User: The target is a response regulator receiver protein from Rhizobium.

Target sequence: MPPDLRILIVEDEFFIATDLAQTLRDEGYAVAGPVPSVGEALMLIDEGTVAAAVLDIHLNDEHSYPVADHLARLGIPFLFLTSYVEADLPERFKNRPLISKLANVQAVVVVLQAFLT

Starting nanobody, numbered sequentially along the chain: QVQLVESGGGLVQAGGSLRLSCAASGSISSFKLVGWYRQAPGKQRELVAAINNRGGIYYADSVKGRFTLSRDNAKNTVYLQMNSLKPEDTAVYYCNVYSRGNYWGQGTQVTVSS

In silico complex, binder last:
Amino acid sequence: MPPDLRILIVEDEFFIATDLAQTLRDEGYAVAGPVPSVGEALMLIDEGTVAAAVLDIHLNDEHSYPVADHLARLGIPFLFLTSYVEADLPERFKNRPLISKLANVQAVVVVLQAFLT
Amino acid sequence: QVQLVESGGGLVQAGGSLRLSCAASGSISSFKLVGWYRQAPGKQRELVAAINNRGGIYYADSVKGRFTLSRDNAKNTVYLQMNSLKPEDTAVYYCNVYSRGNYWGQGTQVTVSS
């Protein structure tokens, strides 16, 4: 595998984003971002080094669904973070892993390990 | 295609135990991630327990120490042993398998009465 492949983190809450990024780095992953917006996420994906992504469903006043759609088109695996009731997730994403933002960050690590093997 | 069939749900008193089973049509040793999710009415779906193909295991803090995830490759089945059940554990439990695709069972209801 190319050694420069990165995990994209799309999360607008600084504390959560920083903690997740550090945890992934401690596990030996390179991190793209974290970035707080759809636009910035799409720019990073188009650089071509993203191997998997962790997406907060809600980013300020927008959903991350355009990022998820782009990742799906590229065949890049991803999971969603949520602090909301499940009713927010569109049908086309019901089969993606979904983790509570308040859950232990190790849940994210376990899922990402499965993506990258 | 992978097909998943959950069983073992039901009604149990608080403090009791249930063992959920998920029988898979493919070999479970070849799956990248196997896990259990739960969803109470009007609540978000949450990952309860998962095991990946590299030995990584996750339990949600709300169930750690009470729930145990295991596999039986001979029976092609994944289990969730749920002990010391609480009313808060009441939910529909879904088996989930990630491999080349992402597959879900139909769900099994667990109801814990006080």

Model: All structures and binding outcomes here are computed predictions, not measurements.

User: What happens with arginine in place of the binder's Tyr58?

Model: This CDR2 tyrosine rests on target Ala107 and Val110. The variant ranks worse than the starting design and has no reliable pose. A flexible, charged side chain probably suits that nonpolar helical patch less than a ring does.

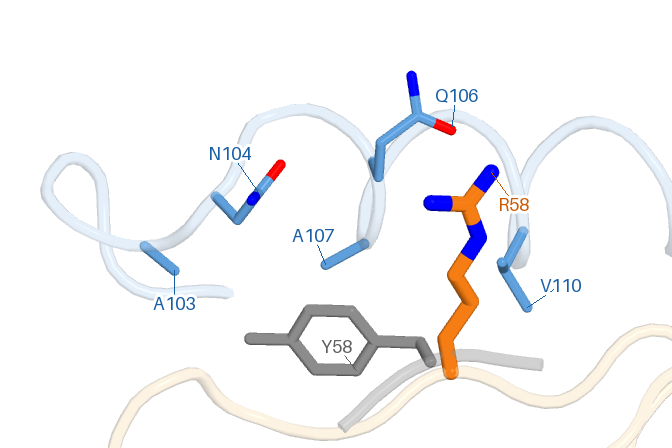
Arginine at binder position 58, overlaid on the parent pose near target Ala107 and Val110, with the old side chain gray, the new one orange and target residues blue. Throughout, dashed lines are the polar contacts of just the one model drawn; some don't hold up in repeat predictions, and the text doesn't count them.

User: What about proline in place of Leu33, leucine in place of Asn53, lysine in place of Arg54 and phenylalanine in place of Tyr98?

Model: Leu33 in CDR1 touches target Val111 and Ala114, and Tyr98 in CDR3 touches target Ala114 and Phe115. Asn53 hydrogen-bonds to target Thr117, which Arg54 also contacts. Predicted binding is reduced, and the placement is too uncertain to single out a cause.

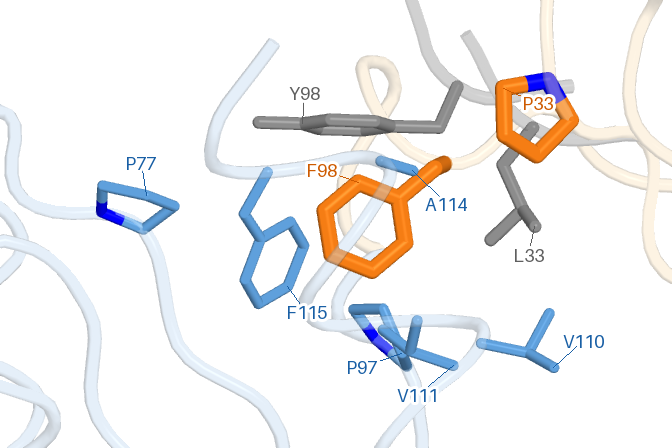
Binder Phe98 and Pro33, overlaid on the parent pose near target Val111, Ala114 and Phe115.

User: And glutamate in place of Gly101?

Model: This CDR3 glycine has no stable contact with the target. The variant ranks far better and becomes the parent sequence. Glutamate makes no lasting contact either, while binder Tyr58 gains target Gln106 and binder Asn102 stops packing against target Asn95. These shifts hardly explain the gain, though replacing glycine may steady the loop.

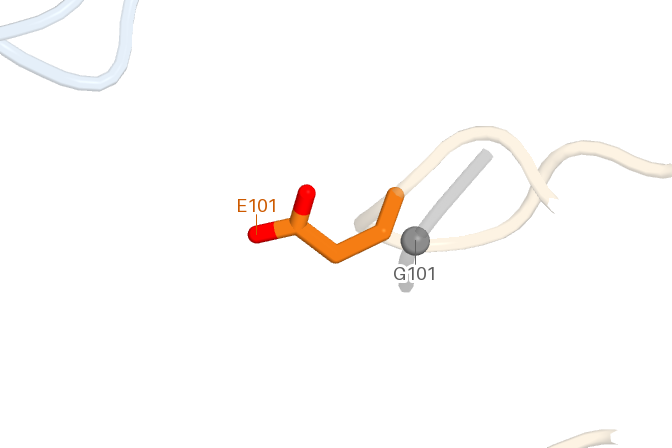
Glutamate at binder position 101, with no target residue close enough to draw.

User: How about serine in place of both Gly56 and Asn102?

Model: Gly56 in CDR2 grazes target Val110 and Gln113, and Asn102 now lies against target Pro97. The pair is predicted to weaken binding. Ser56 hydrogen-bonds to target Gln113 and Ser102 to the backbone of target Asn95. However, binder Lys32 loses its bond to the target Thr117 backbone and binder Tyr98 leaves target Ala114, which may outweigh those additions.

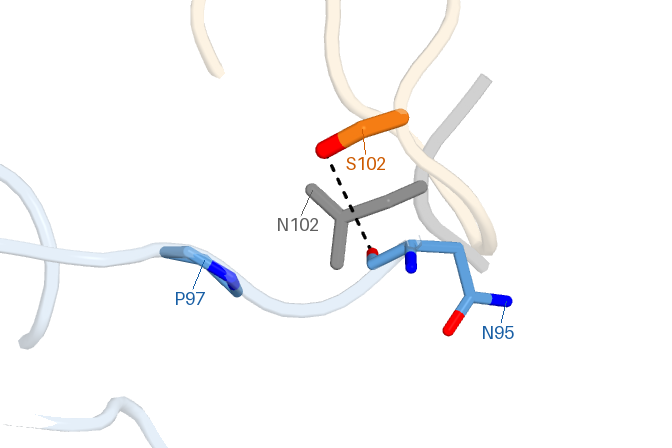
Serine at binder position 102, with target Asn95 and Pro97.

User: Suppose we put methionine in place of Phe31, proline in place of Asn52, lysine in place of Gly56 and alanine in place of Asn102?

Model: Phe31 has no steady target contact, Gly56 skims the helix and Asn102 touches target Pro97. Asn52 hydrogen-bonds to target Gln113 and the backbone of target Val110. This variant ranks worse. Ala102 gains a backbone bond with target Asn95, but Met31 and Lys56 find no stable partner. Pro52 still touches target Val110 yet loses the hydrogen bonds, a plausible but unisolated cost.

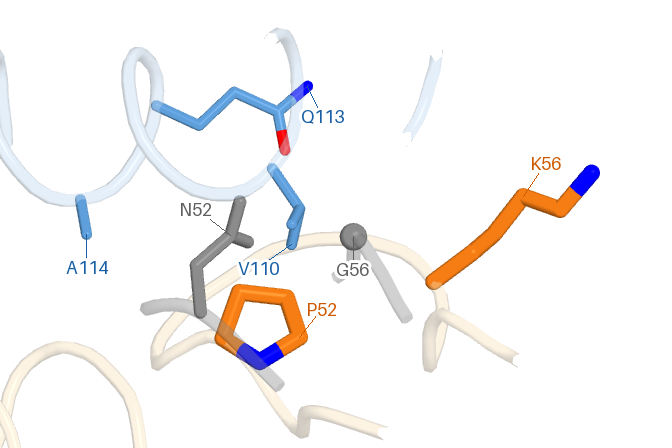
Binder Pro52 and Lys56, with target Val110, Gln113 and Ala114.

User: What does serine in place of Tyr58 do?

Model: The ring covers target Gln106, Ala107 and Val110. The substitution is predicted to diminish binding. Serine keeps those neighbours and hydrogen-bonds to the backbone of target Ala107, but probably buries much less surface. Binder Gln44 also loses target Val85.

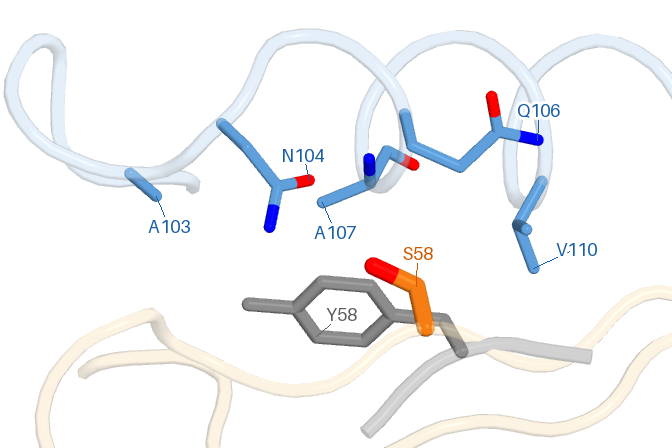
Serine at binder position 58, with target Gln106, Ala107 and Val110.

User: And leucine in place of Arg54 with methionine in place of Asn102?

Model: The old residues touch target Thr117 and Pro97, respectively. Predicted binding is improved, making this the parent sequence. Leu54 stays on target Thr117 and Met102 spans target Asn95 and Pro97, although binder Leu33 loses target Val111. Nonpolar side chains may pack more favorably at these sites, but either substitution could be responsible.

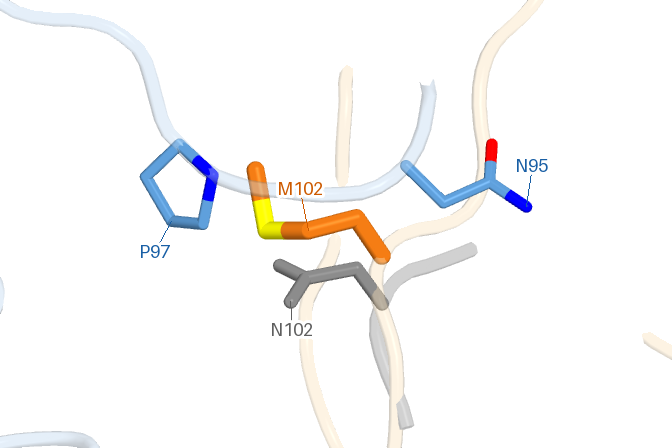
Methionine at binder position 102, with target Asn95 and Pro97.

User: What about valine in place of Leu33, arginine in place of Ile57, phenylalanine in place of Tyr58 and glycine in place of Tyr98?

Model: Leu33 touches target Ala114, Ile57 brushes target Val110, Tyr58 covers target Gln106, Ala107 and Val110, and Tyr98 sits on target Ala114 and Phe115. The variant ranks far worse. Val33 and Phe58 preserve their contacts and Arg57 remains peripheral, but Gly98 no longer holds the target. Losing that ring is the likeliest cause, though it is not tested alone.

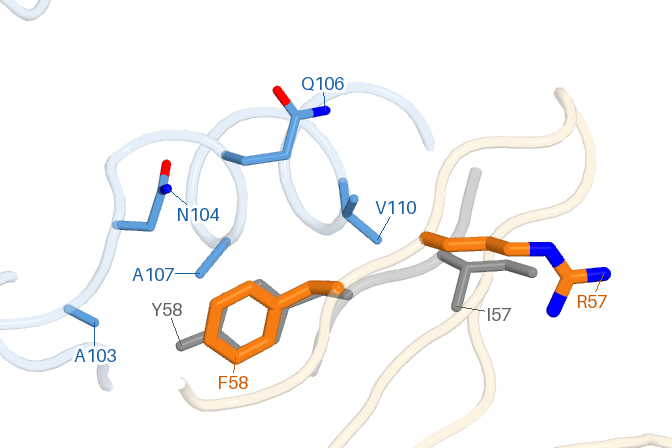
Binder Phe58 and Arg57, with target Gln106, Ala107 and Val110.

User: How does serine in place of Tyr58 fare in this parent sequence?

Model: Tyrosine still lies over target Gln106, Ala107 and Val110. Predicted binding is again reduced. Serine touches the same residues, and binder Tyr59 gains a backbone hydrogen bond to target Asn104, which apparently cannot make up for the ring.

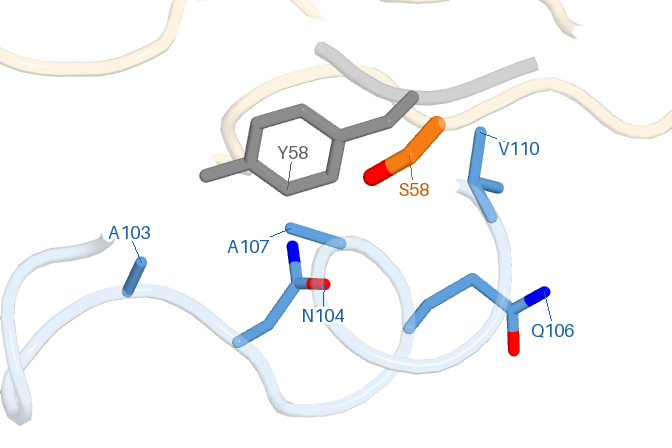
Serine at binder position 58, beside target Asn104, Gln106, Ala107 and Val110.

User: And methionine in place of Phe31 alone?

Model: This CDR1 residue has no regular partner on the target. Predicted binding is essentially unchanged, so the parent sequence stays. Binder Leu33 regains target Val111, but methionine itself makes no steady contact, which probably explains the tolerance.

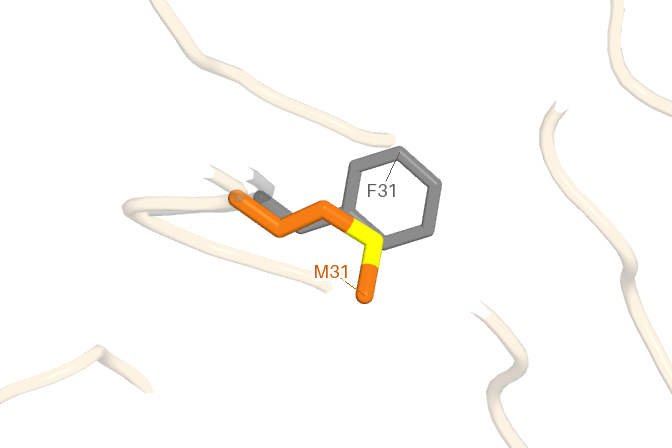
Methionine at binder position 31, with no target residue near enough to show.

User: What if methionine in place of Phe31 comes with arginine in place of Gly56, tryptophan in place of Tyr98 and glutamine in place of Ser99?

Model: Phe31 and Ser99 lack stable contacts, Gly56 only skims target Val110 and Gln113, and Tyr98 meets target Ala114 and Phe115. The combination is predicted to strengthen binding and becomes the parent sequence.

Arg56 forms a salt bridge with target Glu27, hydrogen-bonds to target Gln106 and lies along target Val109, Val110 and Gln113. The larger Trp98 ring adds target Pro97, and binder Leu47 meets target Ile99. Met31 and Gln99 have no steady contacts, so Arg56 and Trp98 are the likely contributors, though neither is isolated. The earlier lysine at 56 found no partner in a different combination, so charge alone may not suffice.

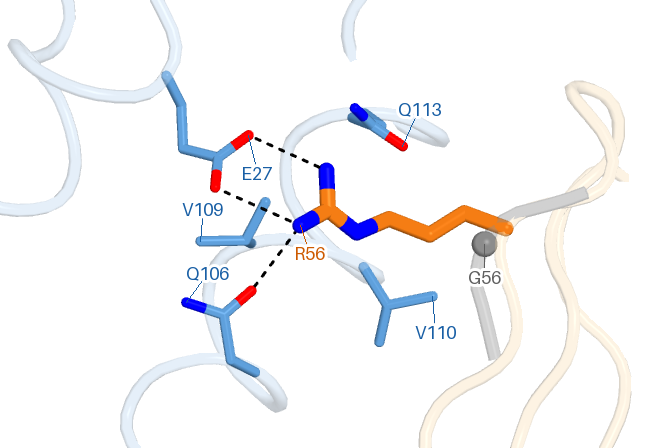
Arginine at binder position 56, with target Glu27, Gln106, Val109, Val110 and Gln113.

User: How about phenylalanine in place of Leu33, arginine in place of Ala50, valine in place of Asn52 and arginine in place of Met102?

Model: Leu33 touches target Ala114, Ala50 grazes target Val110, and Asn52 bonds to target Val110 and Gln113. Met102 runs along target Asn95, Arg96 and Pro97. Predicted binding is sharply reduced, with no dependable pose. Crowding, lost hydrogen bonds or a positive charge beside target Arg96 could each contribute.

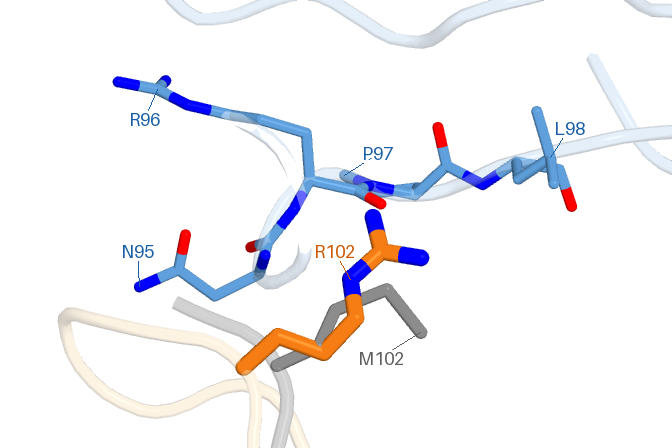
Arginine at binder position 102, overlaid on the parent pose near target Asn95, Arg96 and Pro97.

User: And threonine in place of Asn52 with isoleucine in place of Trp98?

Model: Asn52 bonds to target Gln113 and the target Val110 backbone, while Trp98 covers target Pro97, Ala114 and Phe115. The variant is predicted to bind far worse. Thr52 retains only target Gln113, Ile98 only target Phe115, and binder Met102 loses its backbone bond with target Asn95. Both smaller side chains seem to lack the reach needed.

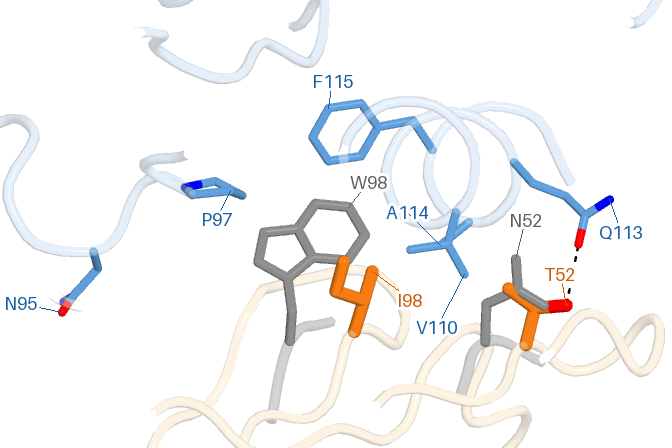
Binder Thr52 and Ile98, with target Pro97, Val110, Gln113, Ala114 and Phe115.

User: What about valine in place of Lys32 and tyrosine in place of Arg56?

Model: Lys32 hydrogen-bonds to the target Thr117 backbone, and Arg56 links target Glu27 and Gln106 while lying along the helix. This ranks far worse. Val32 touches target Ala114 instead, and Tyr56 keeps just target Gln113. The lost salt bridge and hydrogen bonds probably matter, though each substitution's share is unknown.

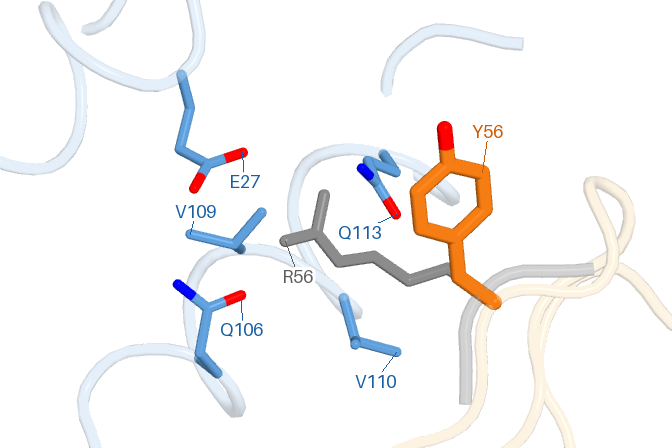
Tyrosine at binder position 56, with target Glu27, Gln106, Val110 and Gln113.

User: And arginine in place of Leu33 with aspartate in place of Tyr58?

Model: Leu33 rests on target Ala114, and Tyr58 on target Gln106, Ala107 and Val110. The pair is predicted to diminish binding greatly, and no trustworthy pose emerges. Both put charge against a largely nonpolar face, where shedding water is probably costly.

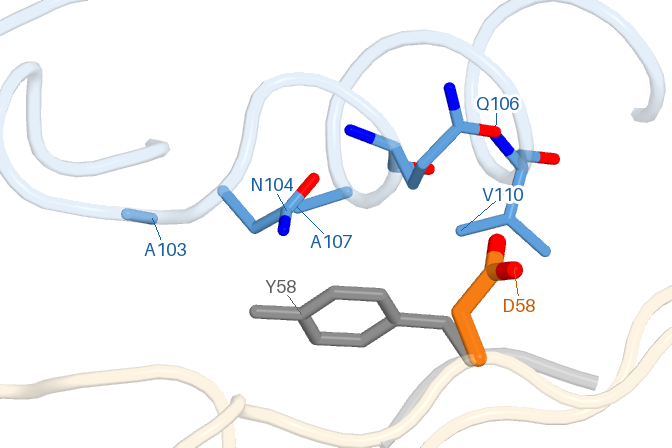
Aspartate at binder position 58, overlaid on the parent pose near target Gln106, Ala107 and Val110.

User: What happens with lysine in place of Ala50 and phenylalanine in place of Asn53?

Model: Ala50 lightly touches target Val110, and Asn53 hydrogen-bonds to target Thr117. The variant ranks far worse and cannot be placed with confidence. Lysine may crowd the interface, and phenylalanine cannot make asparagine's side-chain bond, but their effects are not separable.

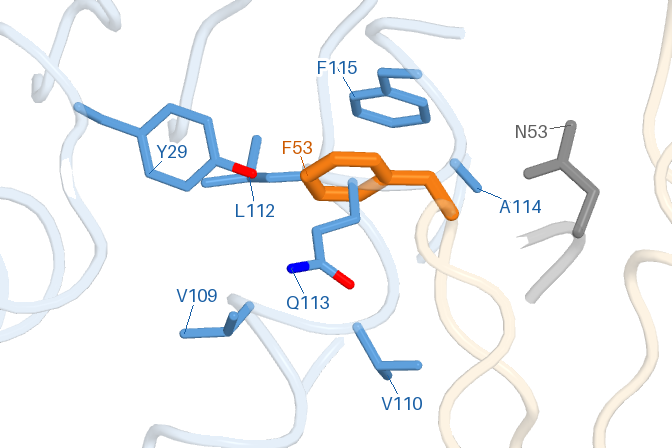
Phenylalanine at binder position 53, overlaid on the parent pose near target Gln113, Ala114 and Phe115.

User: Which design ranks best overall?

Model: The one carrying Met31, Leu54, Arg56, Trp98, Gln99, Glu101 and Met102 is predicted to bind far better than the start. In its confidently modelled interface, Glu101 also hydrogen-bonds to target Asn95.

Final sequence: QVQLVESGGGLVQAGGSLRLSCAASGSISSMKLVGWYRQAPGKQRELVAAINNLGRIYYADSVKGRFTLSRDNAKNTVYLQMNSLKPEDTAVYYCNVWQREMYWGQGTQVTVSS

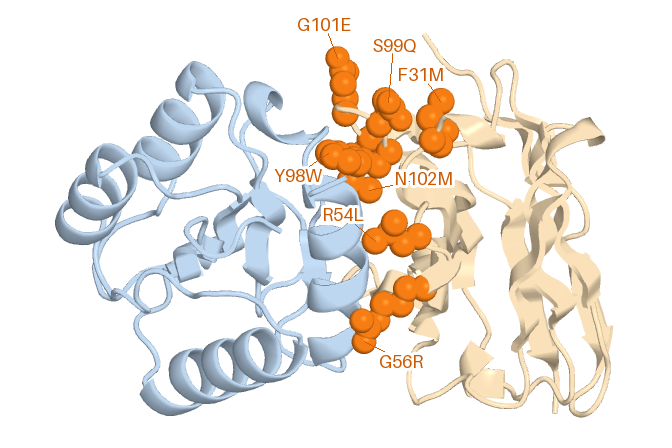
The whole final complex, with the target pale blue, the binder pale orange and side chains that differ from the start as orange spheres.

User: What does this target want from a binder?

Model: The predictions favor large aromatics on its nonpolar patches: binder Tyr58 over target Ala107 and Val110, and binder Trp98 over target Pro97, Ala114 and Phe115, with binder Leu33 alongside. They also favor polar side chains with the right reach: binder Arg56 to target Glu27 and Gln106, binder Asn52 to target Val110 and Gln113, and binder Lys32 and Asn53 to target Thr117.

Glutamate at binder position 101 gives the clearest single gain, while Leu54 and Met102 are favored as a pair. Binder framework residues Tyr37, Gln44 and Leu47 add contacts along target Leu98 to Ser100.

The predictions argue against serine or arginine at binder position 58. With less certainty, since these substitutions come in groups, they disfavor shrinking binder position 98, replacing its hydrogen-bonding residues, or putting charged side chains at 33 and 50.